Mutations in an antibody Fv directed at a RelE/ParE family toxin

An arginine projecting from a helix marks the site on the target, a bacterial type II toxin-antitoxin system RelE/ParE family toxin. The binder is an antibody Fv. All structures and outcomes are computed rather than measured, so any gain, loss or retention of binding is a computational prediction.

Target: MKIIYKDTFVERFEKQLKYIAKNNPKSARKLKSELLQRIKSIPENPYLFRKSIYFENDSIRDLVHKGYTIVFRIHENQIELFGFIRFQEKPTD

Starting Fv: VH: QVQLQQSGSELVRPGASVKLSCKASGYYFSAADMHWVKQRPGQGLEWIGTIDPMLGETYYDEKFKNKATLTVDTSSSTAFMQLSSLTSEDSAVYFCTRGEEPDSYSNAFEYWGQGTLVTVSA VL: QAVVTQESALTTSPGETVTLTCRSSTGAVGDGQYANWVQEKPDHFFTGLIGDTSNRFPGVPARFSGSLIGHKAALTITGAQTEDESVYFCALSSEDYYVFGGGTKLTVL

Predicted structure:
Amino acid sequence: MKIIYKDTFVERFEKQLKYIAKNNPKSARKLKSELLQRIKSIPENPYLFRKSIYFENDSIRDLVHKGYTIVFRIHENQIELFGFIRFQEKPTD
Amino acid sequence: QVQLQQSGSELVRPGASVKLSCKASGYYFSAADMHWVKQRPGQGLEWIGTIDPMLGETYYDEKFKNKATLTVDTSSSTAFMQLSSLTSEDSAVYFCTRGEEPDSYSNAFEYWGQGTLVTVSA
Amino acid sequence: QAVVTQESALTTSPGETVTLTCRSSTGAVGDGQYANWVQEKPDHFFTGLIGDTSNRFPGVPARFSGSLIGHKAALTITGAQTEDESVYFCALSSEDYYVFGGGTKLTVL
């Protein structure tokens, strides 16, 4: 399965990590590595991740890590990352 | 397919500067560290430095701190290395090479560019 | 300043198992230092084989394996093939710092 990084994910993900890095560069690098490692594991068994609490669609799943939620869609041979949420934000715009 | 396409060979005079480029494709550019490596003729490899394209952090070997400057342009998925105050010791082939996305410092040299020859000649 | 030492040259034959080693002047590999193995084929054609001491990168043939033997990193080629005739570099990493060894020329006769 391929992982597709949609702009709606990339923009929020990088914005949040850059924000953290302003005062805590080592923490930002660590969180980046941890989230990317979790993302890389999704294709092994994408249906083990919970059904998204933001969408009524069984093919949309949530990856939760340290107060962040990555929202992705399972579609044939693709894992499409399209949402990135810090607590109390919308999953996508 | 991951590809790293480096700029063409350079013939430059001592004291000049040169800026080498490495255009990446086939992956999320900002998510993996980019490394630069030097190989002189008949010599082994020397690590020059590393840049985190997402966060802008740079790391250099001590020998290259005042020689090399690493930058990126994420909009064009391109990494750059500027070499300054060139001498004959800087004549070498220079490579960009990509680290693996998670834990990039221990999985550092997966994919390599084709190399750029720099010749410093009077 | 760490110095990374590799055998300068090794010879093997097709079908045999050969092991290349990589040692640090500043400590044991696996104790805060991690090995990367890189293959150089003619005309500066480099490919990564192993990271994190034993992590084989995707697409690398299964005959290549990375391990620790005592205080050294090791690259083992199980059932060497003629196309494995190359120069192999070890790089040791600790945090965001890297040192290459001098490379091992492997001849397959």

Numbering is sequential along each chain. H: and L: denote the binder's heavy and light chains, and unprefixed residues belong to the target. The arginine, R29, initially forms salt bridges with H:D33, H:D52 and L:D96. The mostly helical site extends from V10 to K40 and also includes Y5 on a strand. Each variant is built on and compared with the reference, the best design so far, beginning with the starting Fv.

(1) H:D52N+H:M54F is strongly disfavored by the calculation. In CDR-H2, H:D52 pairs with R29 and K32, whereas neutral asparagine only grazes K32. Phenylalanine trades the methionine's contacts with F13 and E14 for A28 and R29, and the H:D33 salt bridge also disappears. Lost charge pairing and a poorly fitting ring could each contribute.

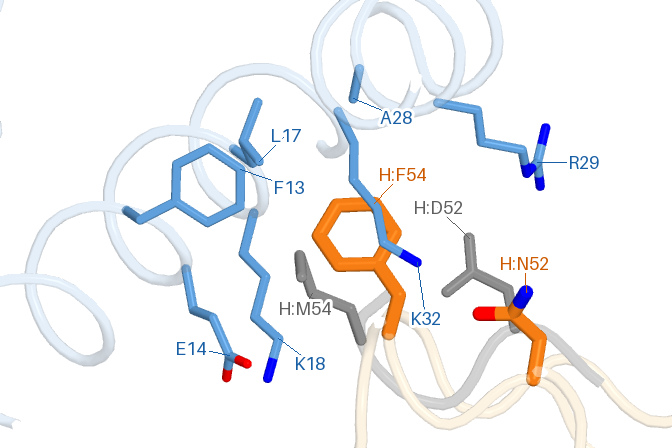
H:D52N+H:M54F near F13, L17, R29 and K32, with old side chains in gray, new ones in orange and target residues in blue. These views use one predicted model apiece and draw its polar contacts as dashes; a bond that most other predictions lack is treated as absent in the text.

(2) With H:L55A+H:E57D, predicted affinity falls sharply. The CDR-H2 leucine lies against L17, K18, A28 and R29, a surface that alanine is too short to cover. Position H:57 is marginal with either acid. R29 also loses H:Y59 and L:D96, so reduced nonpolar burial may be compounded by a less well held arginine.

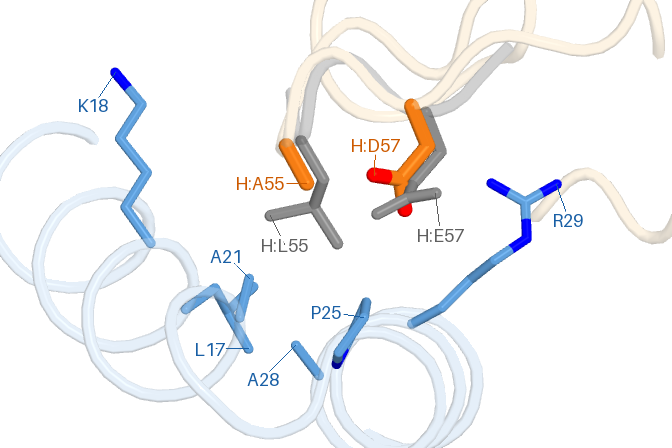
H:L55A+H:E57D beside L17, K18, A21, P25, A28 and R29.

(3) H:Y28L+H:Y59F is predicted to impair binding severely. Leucine at H:28 in CDR-H1 still meets Y5 and V10 but cannot hydrogen-bond to E14, although H:S30 picks up that partner. Phenylalanine stays against R29 without the hydrogen bond made by H:Y59. Both mutations remove a hydroxyl, and either loss may matter.

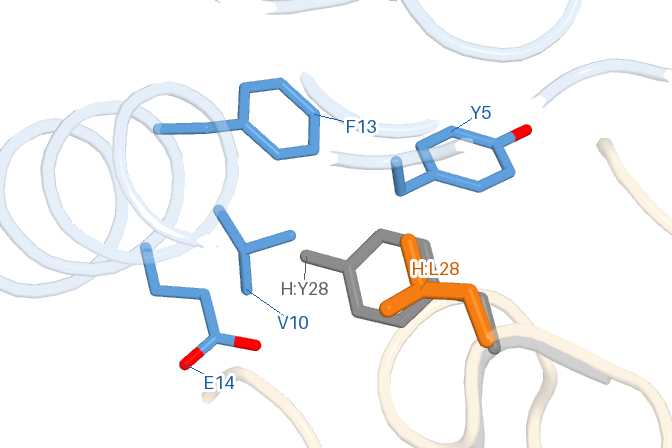
H:Y28L with Y5, V10, F13 and E14.

(4) The calculation favors H:E101L+H:D103P, which becomes the reference. In CDR-H3, H:E101 has no stable contact, while its replacement hydrogen-bonds to K40 through the backbone. Proline retains the backbone bond to S33 and adds packing against S33 and L36. H:S30 and H:A31 gain backbone bonds to K32, though H:Y59 loosens from R29. A stiffer, closer-fitting loop is a plausible explanation, but the two mutations are not separated.

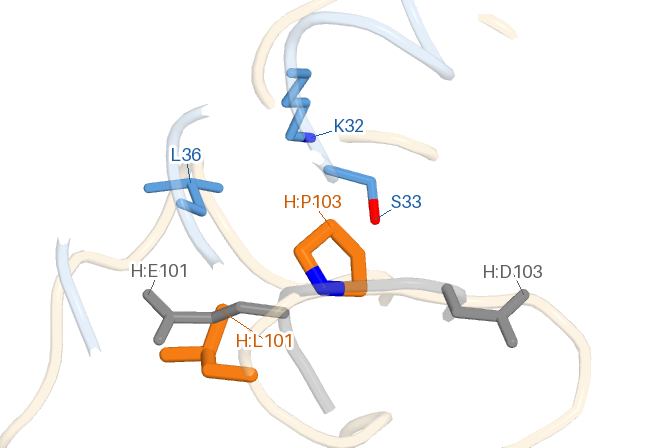
H:E101L+H:D103P near K32, S33 and L36, with the old binder superimposed on the new pose.

(5) Predicted affinity falls with H:Y28L+H:E100L. H:Y28 now touches F13 and E14 as well as Y5 and V10, and leucine keeps only the latter pair, again losing the hydrogen bond to E14. H:E100 no longer engages the target in this reference, and neither does its replacement. The contacts therefore point toward the missing tyrosine.

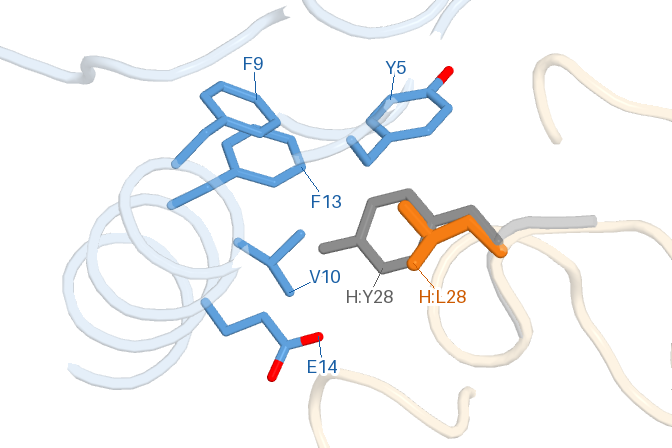
H:Y28L among Y5, F9, V10, F13 and E14.

(6) H:A31Y+H:D33W produces a large drop in predicted affinity. In CDR-H1, tyrosine extends to Y5 and F13 but gives up the alanine's backbone bond to K32. Tryptophan rests against R29 in place of a salt bridge. The H:D52 bridge to R29 and the H:Y28 bond to E14 also break, suggesting that the added bulk disrupts polar interactions worth more than the new packing.

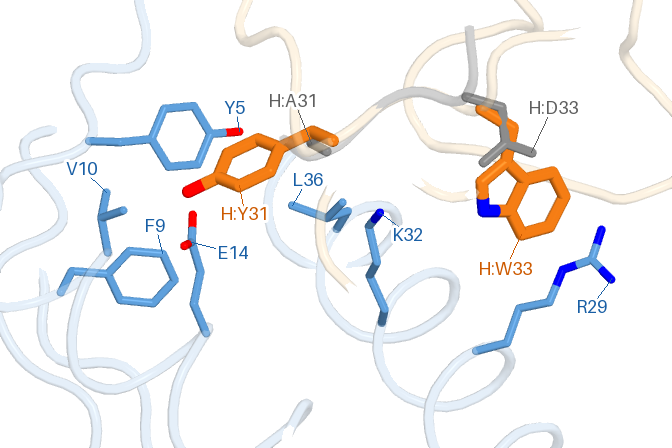
H:A31Y+H:D33W with target residues including Y5, E14, R29, K32 and L36.

(7) The calculation weighs heavily against H:D52Q+H:Y59E. Glutamine only brushes R29 and K32, the aspartate's salt-bridge partners. Glutamate at H:59 replaces a marginal contact with none, so the acid does not compensate from there. Together with variant 1, this suggests that an amide cannot stand in for the charge at H:52.

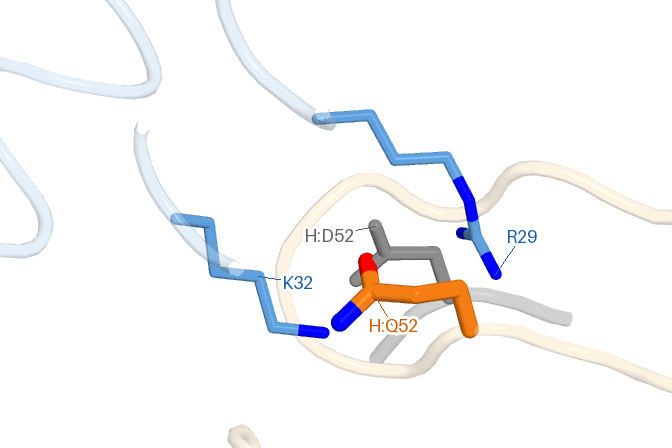
H:D52Q facing R29 and K32.

(8) For H:M54T+L:E95D, modelled binding is much weaker. Threonine hydrogen-bonds to K32 and remains against E14 and L17, but no longer reaches F13. In CDR-L3, shortening L:E95 to aspartate removes its salt bridge with K26 in this reference. Lost reach at either position could account for the result.

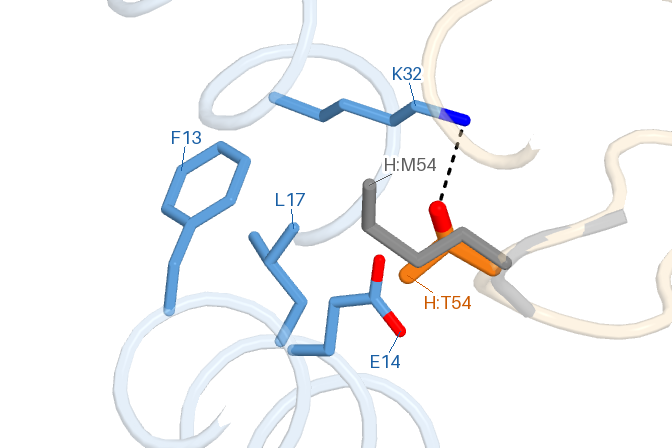
H:M54T beside F13, E14, L17 and K32.

(9) H:S104D+L:D96N is predicted to improve binding and becomes the reference. The new CDR-H3 aspartate just reaches R29, where serine makes no stable contact. L:D96 has by now lost its salt bridge, and asparagine is equally disengaged. Elsewhere, H:P103 settles against K32 and H:Y105 against R29. The mutated residues' own contacts explain little, so the gain may come from loop positioning or better placement of negative charge.

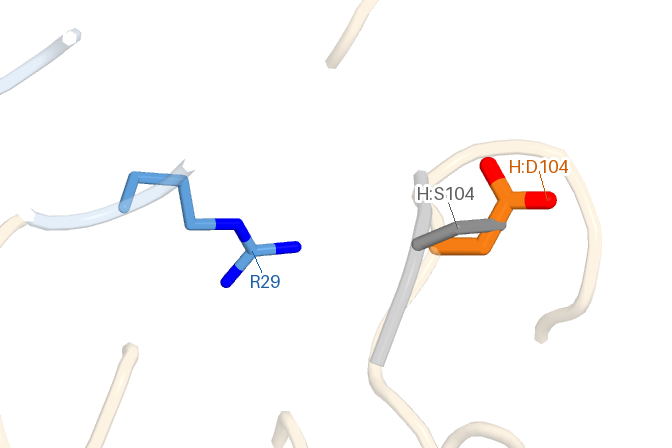
H:S104D near R29.

(10) Predicted affinity declines steeply with H:Y28W+H:S30L. Tryptophan adds F9 to the nonpolar contacts but loses E14. Leucine preserves the backbone bond to K32 while removing the serine's hydrogen bond to E14, and H:P103 loses packing against K32 and S33. More hydrophobic surface apparently does not repay the loss of the glutamate's hydroxyl partners.

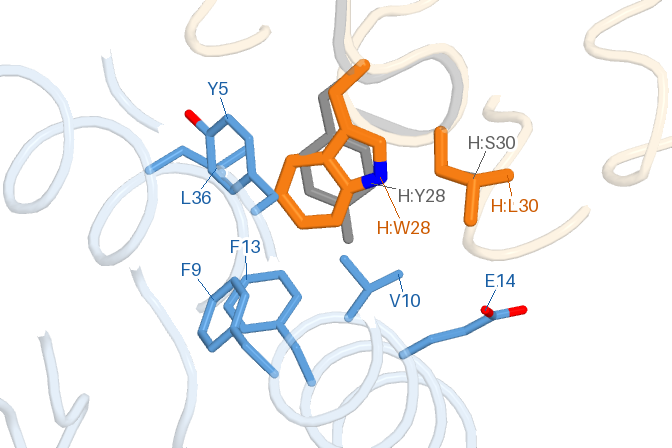
H:Y28W+H:S30L with Y5, F9, V10, F13, E14 and L36.

(11) H:M54L+H:D104K is disfavored by the calculation. Leucine keeps the methionine's partners and adds K18, so its contacts offer no clear explanation. Lysine loses the aspartate's light contact with R29, and H:P103 withdraws from K32. Positive charge may be unwelcome near these basic residues, although a subtler misfit of the leucine remains possible.

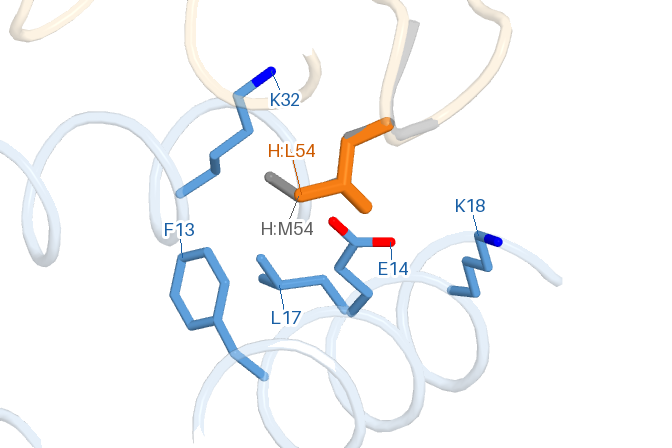
H:M54L among F13, E14, L17, K18 and K32.

(12) H:L101F+H:P102Y is predicted to impair binding substantially. The reference loop bonds to K40 through the H:L101 backbone and lays H:P102 against L36, Q37 and K40. Both aromatic replacements contact Y5 instead, and the CDR-H1 backbone bonds to K32 are lost. The rings appear to draw CDR-H3 away from its seat on the helix.

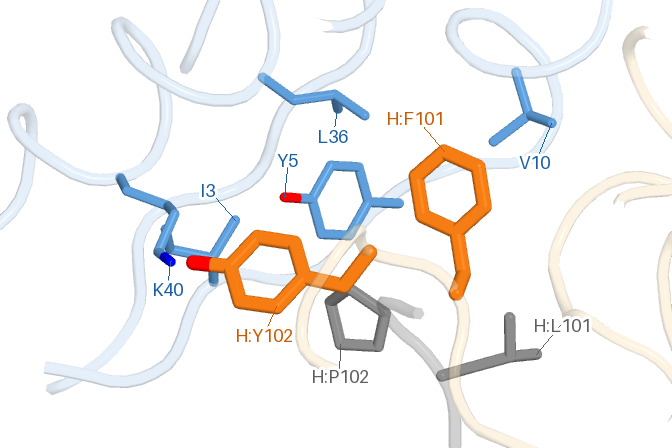
H:L101F+H:P102Y near Y5, L36 and K40, with the old binder superimposed on the new pose.

(13) With H:Y28D+H:D104S, predicted affinity falls markedly. Aspartate surrenders the tyrosine's packing and places a negative charge close to E14. The restored serine grazes Y5 rather than R29. The pose shifts, and H:S30 and H:A31 lose their hydrogen bonds to the target. Repulsion and lost burial at H:28 are likely contributors, though the reversion may add to the cost.

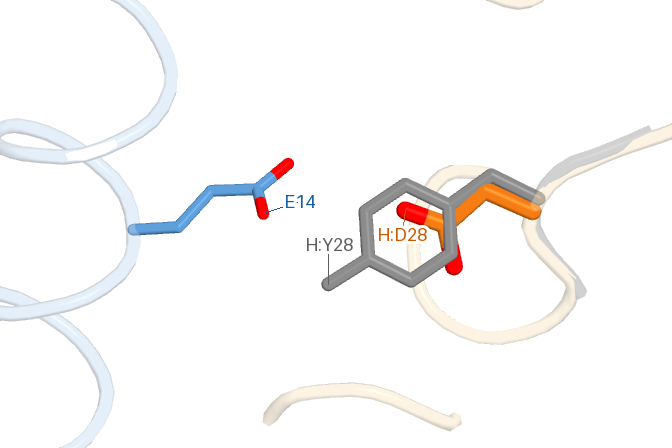
H:Y28D beside E14, with the old binder superimposed on the new pose.

(14) The calculation disfavors H:Y28W+H:S30K. Tryptophan retains Y5, V10 and L36 but loses F13 and E14. Lysine forms a salt bridge with E14, while the backbone bonds from H:30 and H:31 to K32 disappear. The penalty is smaller than in variant 10, which differs only at H:30, suggesting that E14 prefers a polar partner there.

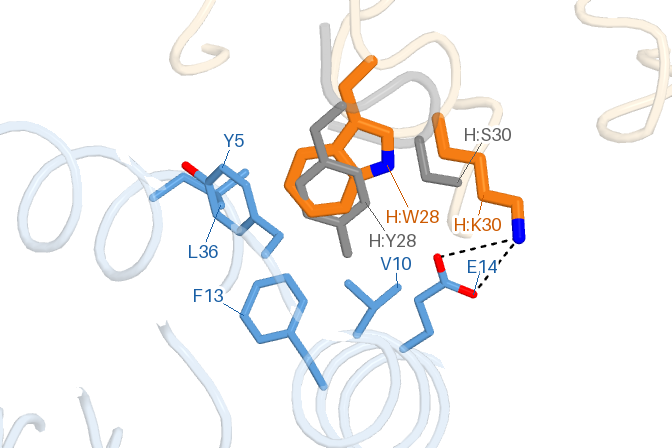
H:Y28W+H:S30K with Y5, V10, F13, E14 and L36.

(15) Modelled binding weakens with H:L55I+H:P102V. Isoleucine keeps the leucine's contacts and adds A21. Valine remains against L36 and Q37 but loses K40, and H:Y105 leaves R29, which gains contacts with H:Y59 and L:N96. Removing the proline ring may loosen CDR-H3, but these modest changes do not identify a cause.

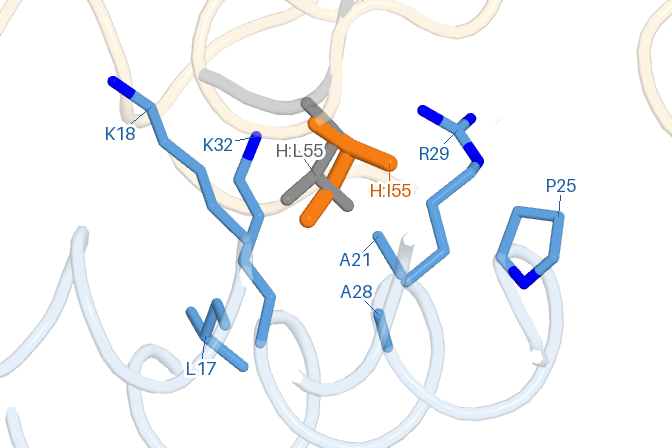
H:L55I near L17, A21, A28 and R29.

The best design overall is variant 9, carrying H:E101L+H:D103P+H:S104D+L:D96N. Its predicted binding is far better than that of the starting Fv, and its interface is modelled with confidence.

Final Fv: VH: QVQLQQSGSELVRPGASVKLSCKASGYYFSAADMHWVKQRPGQGLEWIGTIDPMLGETYYDEKFKNKATLTVDTSSSTAFMQLSSLTSEDSAVYFCTRGELPPDYSNAFEYWGQGTLVTVSA VL: QAVVTQESALTTSPGETVTLTCRSSTGAVGDGQYANWVQEKPDHFFTGLIGDTSNRFPGVPARFSGSLIGHKAALTITGAQTEDESVYFCALSSENYYVFGGGTKLTVL

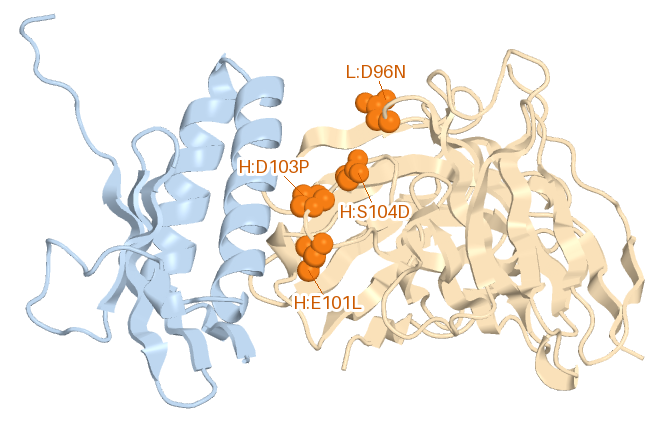
The final complex, with the target in pale blue, the binder in pale orange and side chains that differ from the start as orange spheres.

The predictions favor an interface carried by the heavy chain, with the caveat that every variant changes two positions. R29 is best served by aspartates at H:33 and H:52, the latter also pairing with K32, and by H:Y105 packed alongside. At H:28, tyrosine both covers Y5, V10, F13 and L36 and hydrogen-bonds to E14, supported by serine at H:30. A small residue at H:31 appears to keep the backbone within reach of K32. Methionine at H:54 and leucine at H:55 suit the surface around F13, L17 and A28. From K32 to K40, the favored CDR-H3 combines leucine at H:101, prolines at H:102 and H:103, and aspartate at H:104.

The calculations argue against neutralizing H:D33 or H:D52, placing an acid at H:28 or a base at H:104, and shortening H:M54 or H:L55. They also discourage aromatic bulk at H:31, H:33, H:54, H:101 and H:102, where new packing accompanies the loss of salt bridges or backbone hydrogen bonds.